Client: How does my starting antibody Fv sit on its target, a DUF4168 domain-containing protein from the Bacteroidota/Chlorobiota group?

Target: MLLLVAAVSVTVASAQSNPSASLAPAPQQPVTIKPKMKLADVKAVANFIQGVELRGTEVDAYLDTRKVLMDASEAATKASKKDEDVVSVEMRLDQAQNLFTLMQRGSLKGAEAEKWREIVQSLQDAVKAEQDKKK

Starting design: VH: EVQLVQSGAEVKKPGASVKVSCKASGYTFWSYQIHWVRQAPGQGLEWIGGINPYYGSAIYRRKFQGRVTMTADTSTSTVYMELSSLRSEDTAVYYCARLLFLTFDYWGQGTLVTVSS VL: DVQVTQSPSSLSASVGDRVTITCRSSQSISEEQSSYFLSWYLHKPGKAPQLLIYEASKRASGVPDRFSGSGSGTDFTLTISSLQPEDFATYYCMQFGGSQFTFGQGTKVEIK

Co-folded model of the target and the binder:
């Protein structure tokens, strides 16, 4: 998209396309993590967060987080993955944190407790793995 | 190393505004929210609000709604908190803190704001 | 709004004592959720607060083994198994609930 290219061009004077022209550090890139979840759990958490009440300032974060989950589900389905298969869901760290916050707000039924815990653990494991790379 | 470095102490009169800065380093700035917590003399810790620098969006405790504004400048990795219509009970040390999974894992050194006539 | 109440408000103890501080939340949530949203902080005058325990029971990096956390639902406990001179401070629990962060009122641990 032209706006993304223009934004990249503005920041790329500091970033990727001409390393000999820049003496300033490149802008930091968003951290991404790859939590591993069963495809069934990706679908379940995407449905779970739809029931959450939002403040207006939270709508953009919610929509982006939901889109990540829906896109991962769609890609896995197109790759013929089954609900029991473990898939890697690439997301930004801020999105993972938004998902964790949304999961706190939803009403949790007892039958959902094991899945909820597993999804939380997958997020935390993925963050820990990313933090361990920077050591 | 993760560091949050805040601007220096401020002395203000009632009715004025104060703007405190919090410069982040040692981590990817827009991957974490930054929140503000204060402690008035003889009191406990009180959460004020926080900002998501990726979206530039903030949430505020209801008590501060209408008096507080939080902004982020991603080019300098700096968050600002502005508190307006200052009162004597706003005298406090103001801390910024980084949020990781609903936990404040790193804190700034604090900024003393004194409101007195 | 979530209310978070610590007990006691203050205590006096000697080096080597076992110290227990409790935190009670007005928000009742499932055991699977409650512990993920509860953390403990240490605060000394003139210093920034310091994270001690996250997820109710996990020690933050660099926190000595004498600190432990437990609890679920509405009741949580911080235990210092053998109090050291550097542990004299004010301790706060914090919980996220209702889209807000709420600190307990603090527990001041003083030298006897």
């Amino acid at each position: 998209m032209l706006l993304l290219v223009a934004a990249v061009s503005v920041t790329v004077a500091s970033a990727q396309s001409n390393p000999s022209a820049s003496l300033a550090p490149a802008p930091q890139q968003p951290v991404t993590i790859k939590p591993k979840m069963k495809l069934a759990d990706v679908k379940a958490v995407a449905n779970f967060i739809q029931g959450v009440e939002l403040r207006g300032t939270e709508v953009d974060a919610y929509l982006d987080t939901r889109k990540v989950l829906m896109d991962a589900s769609e890609a896995a389905t197109k790759a013929s993955k089954k609900d029991e298969d473990v898939v890697s869901v690439e997301m930004r760290l801020d999105q993972a944190q938004n998902l964790f916050t949304l999961m706190q707000r939803g009403s949790l039924k007892g039958a959902e407790a094991e899945k909820w815990r597993e999804i939380v653990q997958s997020l935390q494991d993925a963050v820990k793995a990313e933090q361990d790379k920077k050591k | 190393e993760v560091q949050l470095v805040q601007s220096g102490a401020e002395v203000k009169k009632p009715g004025a505004s104060v703007k405190v800065s919090c410069k982040a380093s040692g981590y990817t700035f827009w991957s974490y929210q930054i929140h503000w917590v204060r402690q008035a003399p003889g009191q406990g810790l009180e959460w004020i609000g926080g900002i998501n620098p990726y979206y530039g969006s903030a949430i505020y405790r209801r008590k501060f709604q209408g008096r507080v504004t939080m902004t982020a400048d991603t080019s300098t990795s700096t968050v600002y908190m502005e508190l307006s219509s200052l009162r004597s009970e706003d005298t406090a040390v103001y801390y910024c803190a980084r949020l990781l999974f609903l936990t404040f894992d790193y804190w700034g050194q604090g900024t003393l704001v004194t409101v007195s006539s | 709004d979530v209310q978070v109440t610590q007990s006691p408000s203050s205590l006096s103890a000697s080096v080597g004592d076992r110290v227990t501080i409790t935190c009670r939340s007005s928000q009742s949530i499932s055991e699977e959720q409650s512990s993920y949203f509860l953390s403990w902080y240490l605060h000394k005058p003139g210093k920034a607060p310091q994270l001690l325990i996250y997820e109710a029971s996990k020690r933050a990096s660099g926190v000595p083994d004498r600190f432990s956390g437990s609890g679920s639902g509405t009741d949580f406990t911080l235990t210092i198994s053998s109090l050291q001179p550097e542990d004299f401070a004010t301790y706060y629990c914090m919980q996220f609930g209702g889209s807000q962060f709420t600190f307990g009122q603090g527990t001041k641990v003083e030298i006897k």

Consultant: Every structure here is a model, and every binding outcome is predicted rather than measured. Binder residues carry H: or L: for heavy or light chain, numbered sequentially along each; unprefixed residues are the target's.

In CDR-H3, H:Phe101 and H:Leu102 lie against a helical surface around Phe100, with L:Tyr36 and L:Phe37 extending the cover to Trp116. CDR-H1 touches Val31 and Leu93. In CDR-H2, H:Tyr54 and H:Tyr55 face a charged patch containing Asp64, Arg92 and Asp94. Each design is compared with the parent, meaning the best so far.

Client: What does H:Tyr32Leu do?

Consultant: Predicted affinity falls sharply. The tyrosine rests against Leu93, and with leucine the complex cannot be modeled reliably. Hydrophobicity alone may not replace the ring.

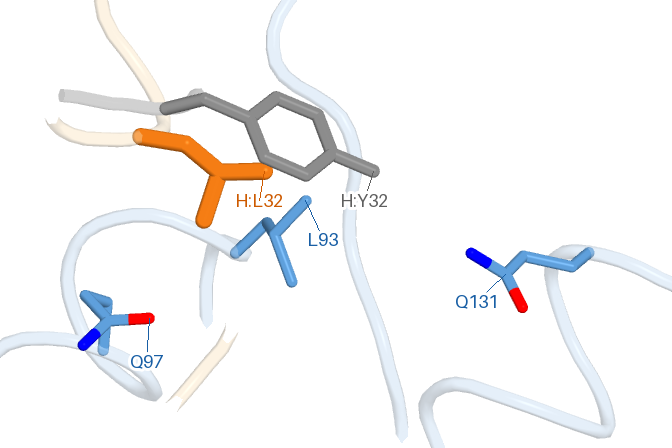
H:Tyr32Leu near Leu93, Gln97 and Gln131, with the old side chain gray, the new one orange and target residues blue. The close-ups each come from a single predicted structure, whose polar contacts are dashed; the text counts only contacts that most of the models share.

Client: And L:Glu55Asn?

Consultant: It is predicted to be tolerated, with no gain, so the parent stays. Both side chains hydrogen-bond to Gln124, suggesting the charge is dispensable. Elsewhere, L:Gln33 loses its bond to the Gly106 backbone.

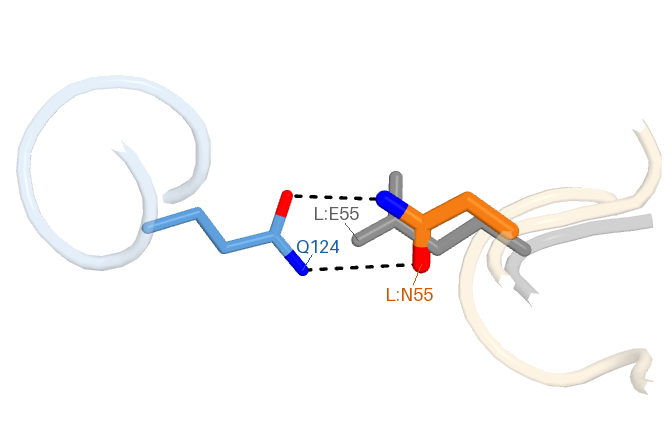
L:Glu55Asn beside Gln124.

Client: What about H:Tyr55His with L:Gln33Asp?

Consultant: A large predicted loss. H:Tyr55 hydrogen-bonds to Asp64 and Arg92, while L:Gln33 bonds to the backbone of Met103 and Gly106. Shorter replacements might miss those partners, but no dependable structure emerges, and neither mutation can be singled out.

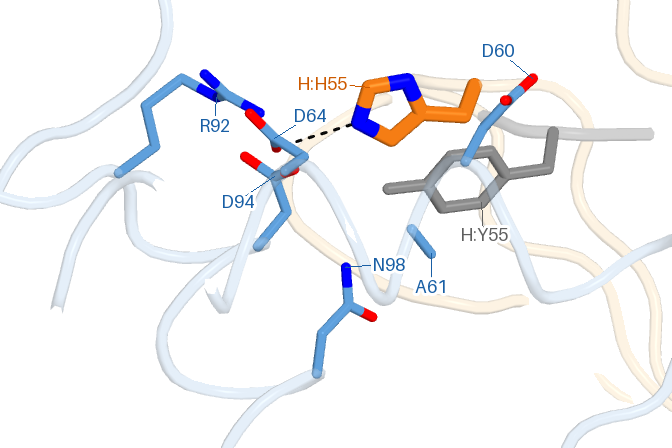
H:Tyr55His with Asp60, Asp64 and Arg92.

Client: How does H:Leu100Met fare?

Consultant: Predicted affinity holds about level, and leucine stays. Either residue only grazes Gln97, Val127 and Gln131, which may explain the indifference. The L:Gln33 bond to Gly106 again disappears.

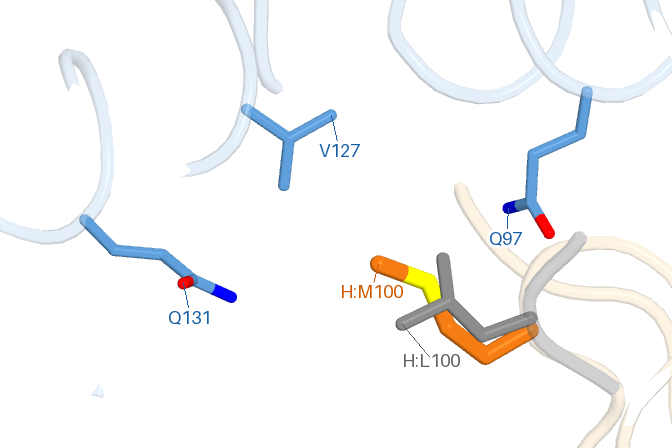
H:Leu100Met near Gln97, Val127 and Gln131.

Client: What happens with H:Tyr55Ile?

Consultant: It comes out behind in the prediction. Tyrosine lies across Asp60, Ala61 and Asp64; isoleucine reaches only Ala61 and has no hydroxyl for Asp64 or Arg92. Neighboring H:Tyr54 also loses its hydrogen bond to Arg92.

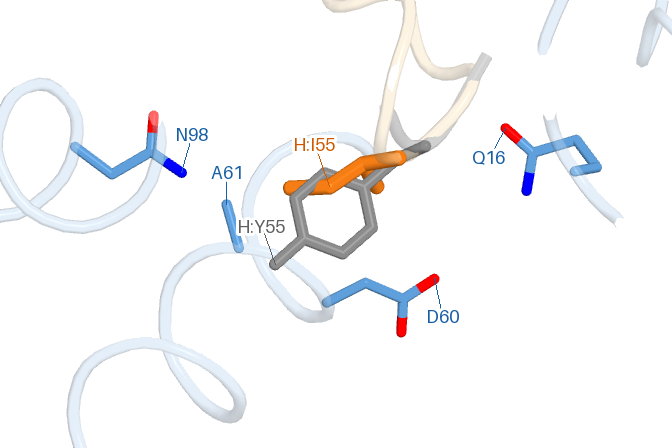
H:Tyr55Ile near Asp60 and Ala61, with the old binder overlaid on the new pose.

Client: And H:Leu100Ser together with H:Phe101Thr?

Consultant: The pair is predicted to be severely damaging, and the binder's placement becomes uncertain. H:Phe101 nestles among Gln97, Phe100, Leu123, Gln124 and Val127. Small polar residues probably leave that surface poorly covered, though the two effects cannot be separated.

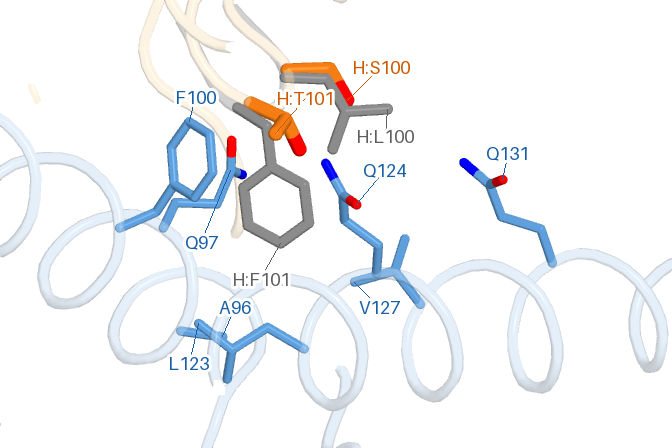
H:Leu100Ser and H:Phe101Thr overlaid on the parent's pose, near Gln97, Phe100 and Val127.

Client: What does L:Ser99Trp give?

Consultant: A steep fall in predicted affinity. Serine hydrogen-bonds to Arg105. Tryptophan removes that hydroxyl and may be too bulky, but there is no trustworthy model to confirm crowding.

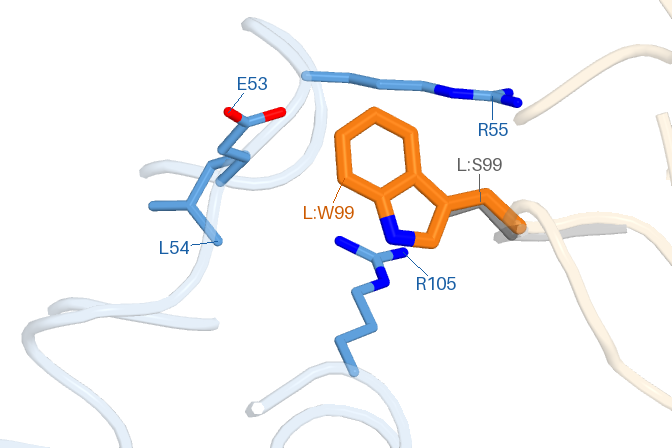
L:Ser99Trp overlaid on the parent's pose, near Arg55 and Arg105.

Client: How about H:Tyr32Glu with L:Tyr36Arg?

Consultant: This design is predicted to destabilize the complex greatly. H:Tyr32 touches Leu93, and L:Tyr36 covers Phe100, Trp116 and Val120. Charges plausibly suit these nonpolar partners badly, but the new contacts are unresolved, as is each mutation's share.

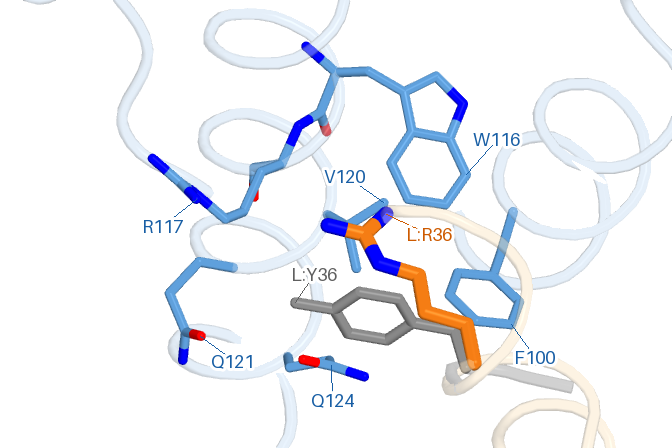
L:Tyr36Arg overlaid on the parent's pose, near Phe100, Trp116 and Val120.

Client: And H:Tyr54Arg?

Consultant: It comes out far behind in the prediction. Tyrosine lies against Arg92 and Asp94, hydrogen-bonding to the former. Arginine forms a salt bridge with Asp94 but brings positive charge close to Arg92, and H:Ser31 loses its backbone bond to Gln97. Repulsion and lost bonds seem to outweigh the bridge.

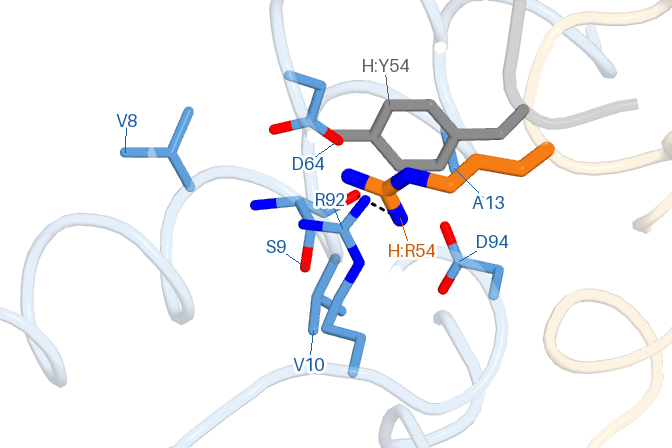
H:Tyr54Arg with Asp64, Arg92 and Asp94.

Client: What about H:Trp30Met plus H:Ser31Val?

Consultant: Predicted affinity falls a long way, and no clear binding arrangement remains. H:Trp30 leans on Pro30, and H:Ser31 hydrogen-bonds to the backbone of the target's Val31. Losing the ring, the hydroxyl or both could be responsible.

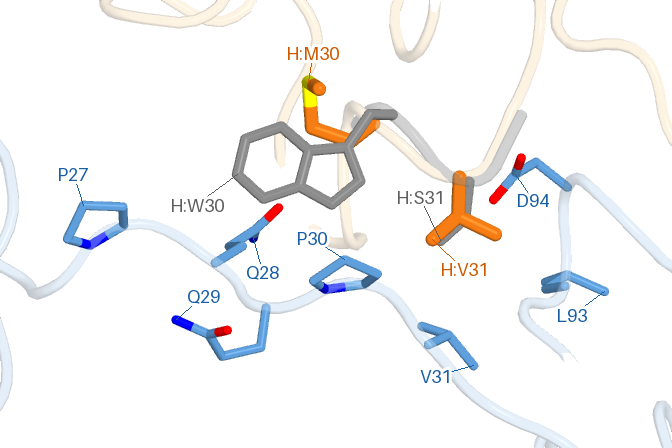
H:Trp30Met and H:Ser31Val overlaid on the parent's pose, near Pro30, Val31 and Leu93.

Client: How does H:Tyr55Arg do?

Consultant: It is predicted to be very damaging. Tyrosine's hydroxyl can both donate and accept hydrogen bonds, suiting Asp64 and Arg92 at once. Arginine makes a salt bridge to Asp64 but probably repels Arg92, which also loses its bond with H:Tyr54.

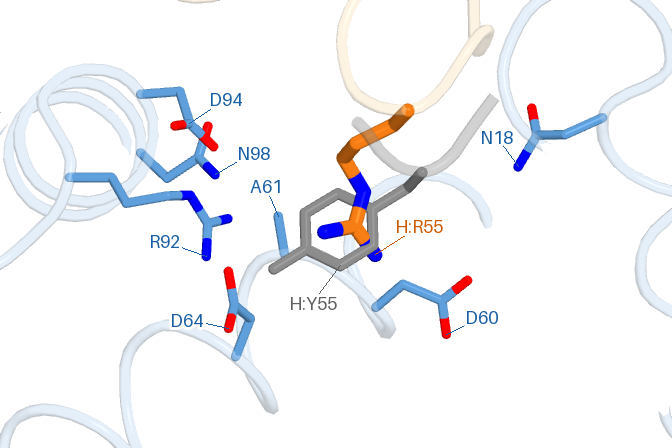
H:Tyr55Arg with Asp60, Asp64 and Arg92.

Client: And H:Phe101Met?

Consultant: Predicted affinity rises, and this becomes the parent. Methionine keeps the backbone hydrogen bond to Gln97 and the same packing partners, including Phe100 and Val127. Elsewhere, L:Glu32 gains a salt bridge with Arg117, H:Ile59 meets Glu58, and L:Phe96 meets Arg105. The flexible chain may let the whole interface settle more closely.

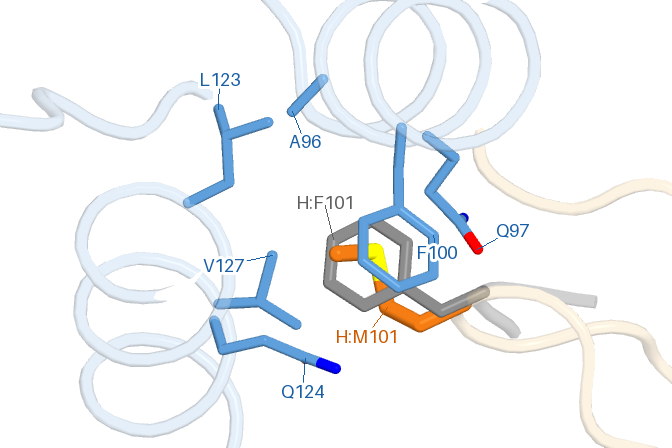
H:Phe101Met among Gln97, Phe100, Leu123 and Val127.

Client: What does H:Tyr54Asn do on that parent?

Consultant: It brings a predicted loss. Asparagine hydrogen-bonds to Asp94 but gives up the ring's packing and the bond to Arg92. The binder shifts, H:Tyr55 trades its Arg92 bond for one to Asn98, and contacts with the target's Thr57 are lost.

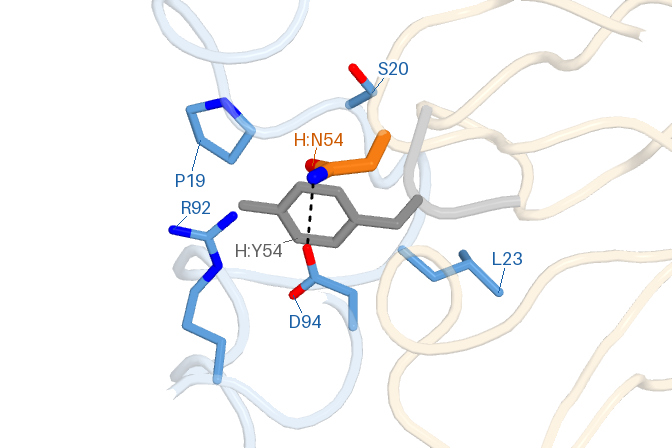
H:Tyr54Asn near Arg92 and Asp94.

Client: How about H:Met101Trp?

Consultant: It is predicted to destabilize the complex strongly. Tryptophan retains methionine's partners and adds Ala96, so local contacts don't explain the result. However, L:Phe96 loses its backbone bond to Gln104 and its contact with Arg105, suggesting that the extra bulk disturbs the light chain's fit.

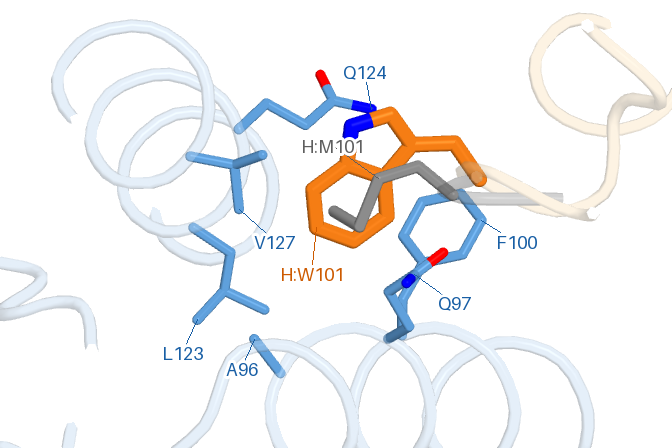
H:Met101Trp among Ala96, Gln97, Phe100 and Val127.

Client: And H:Ser57Thr with L:Phe96Tyr?

Consultant: The design comes out ahead in the prediction, and both mutations are carried forward. H:Thr57 touches the target's Thr57, as serine does. L:Tyr96 still lies against Thr101 and Gln104, but hydrogen-bonds to Arg105 instead of Gln104, while L:Ser99 loses its own Arg105 bond. Either mutation could account for the gain.

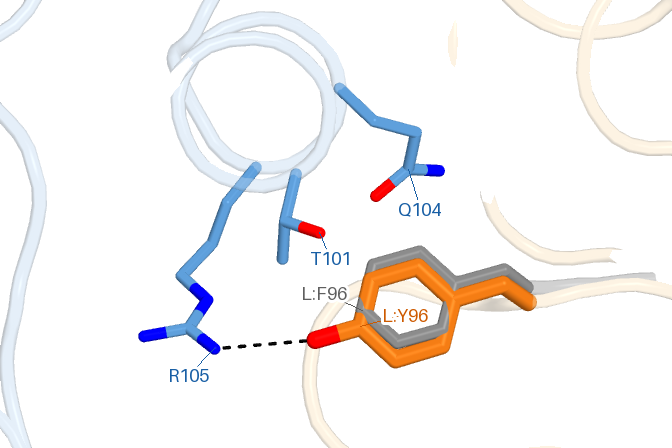
L:Phe96Tyr beside Thr101, Gln104 and Arg105.

Client: What happens with L:Phe37Leu?

Consultant: It is predicted to be advantageous and joins the parent. Both side chains touch Gln104, so the benefit may be indirect, with the smaller one giving its neighbors room. L:Tyr36 regains contact with Phe100, and L:Ser99 recovers its Arg105 bond as L:Tyr96 switches to packing against that arginine. H:Met101 loses touch with Leu123.

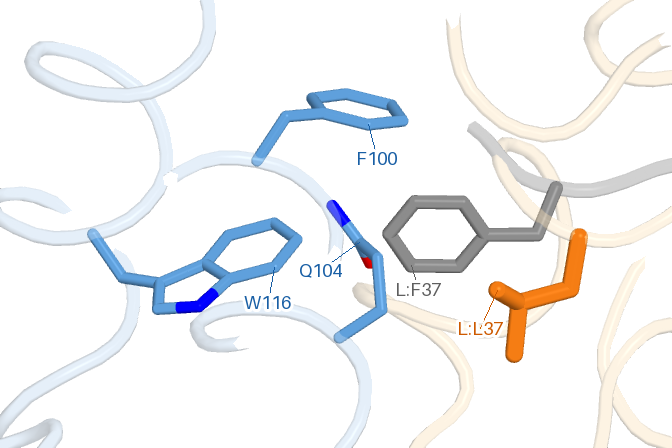
L:Phe37Leu near Phe100, Gln104 and Trp116.

Client: And H:Tyr55Lys?

Consultant: Predicted affinity falls heavily, so tyrosine stays. Lysine forms a salt bridge with Asp64 but abandons Asp60 and Ala61, and puts a like charge beside Arg92 where tyrosine offers a hydrogen bond. The binder moves, losing the bonds from H:Tyr54 to Arg92 and from the H:Ala58 backbone to the target's Thr57.

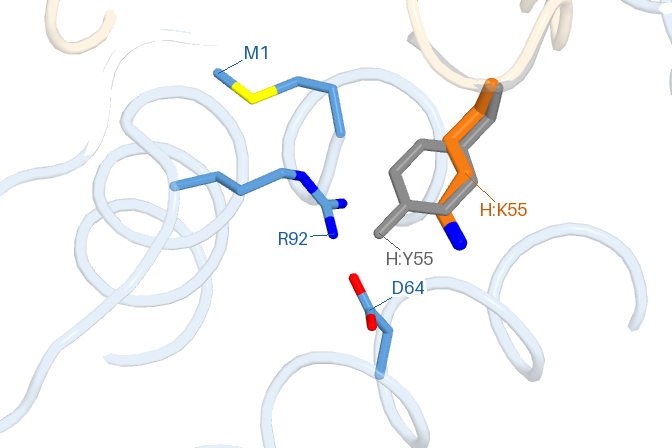
H:Tyr55Lys near Asp64 and Arg92, with the old binder overlaid on the new pose.

Client: Which design ranks best overall?

Consultant: The one combining H:Ser57Thr, H:Phe101Met, L:Phe37Leu and L:Phe96Tyr. It comes out far ahead of the start in the prediction, with a confidently modeled interface.

Its sequence: VH: EVQLVQSGAEVKKPGASVKVSCKASGYTFWSYQIHWVRQAPGQGLEWIGGINPYYGTAIYRRKFQGRVTMTADTSTSTVYMELSSLRSEDTAVYYCARLLMLTFDYWGQGTLVTVSS VL: DVQVTQSPSSLSASVGDRVTITCRSSQSISEEQSSYLLSWYLHKPGKAPQLLIYEASKRASGVPDRFSGSGSGTDFTLTISSLQPEDFATYYCMQYGGSQFTFGQGTKVEIK

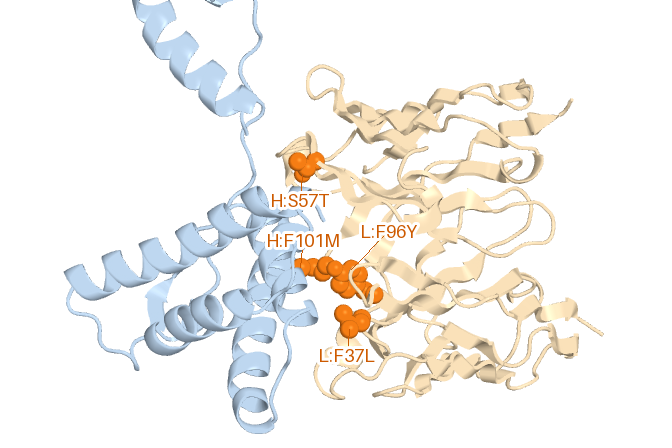
The whole final complex, with the target pale blue, the binder pale orange and side chains that differ from the start as orange spheres.

Client: So what does this target want from a binder?

Consultant: At the center, the predictions favor a flexible, moderately sized hydrophobic residue at H:101, against Phe100 and Val127. Methionine beats phenylalanine, and tryptophan is far behind methionine. Near Gln104, they prefer leucine to phenylalanine at L:37, and they support L:Tyr96 and H:Thr57 as a pair.

At the charged patch, they favor tyrosine at both H:54 and H:55, supplying a ring for packing and a neutral hydroxyl for Arg92. They also favor keeping H:Tyr32 against Leu93 and the small, polar L:Ser99 beside Arg105. H:Trp30, H:Ser31, L:Gln33 and L:Tyr36 look worth retaining, though that evidence comes only from paired mutations. Methionine at H:100 and asparagine at L:55 are tolerated.

The predictions argue against tryptophan at H:101 or L:99, and against positive charge at H:54 or H:55: with Arg92 so close, even designs that gain a salt bridge to a nearby aspartate lose much predicted affinity.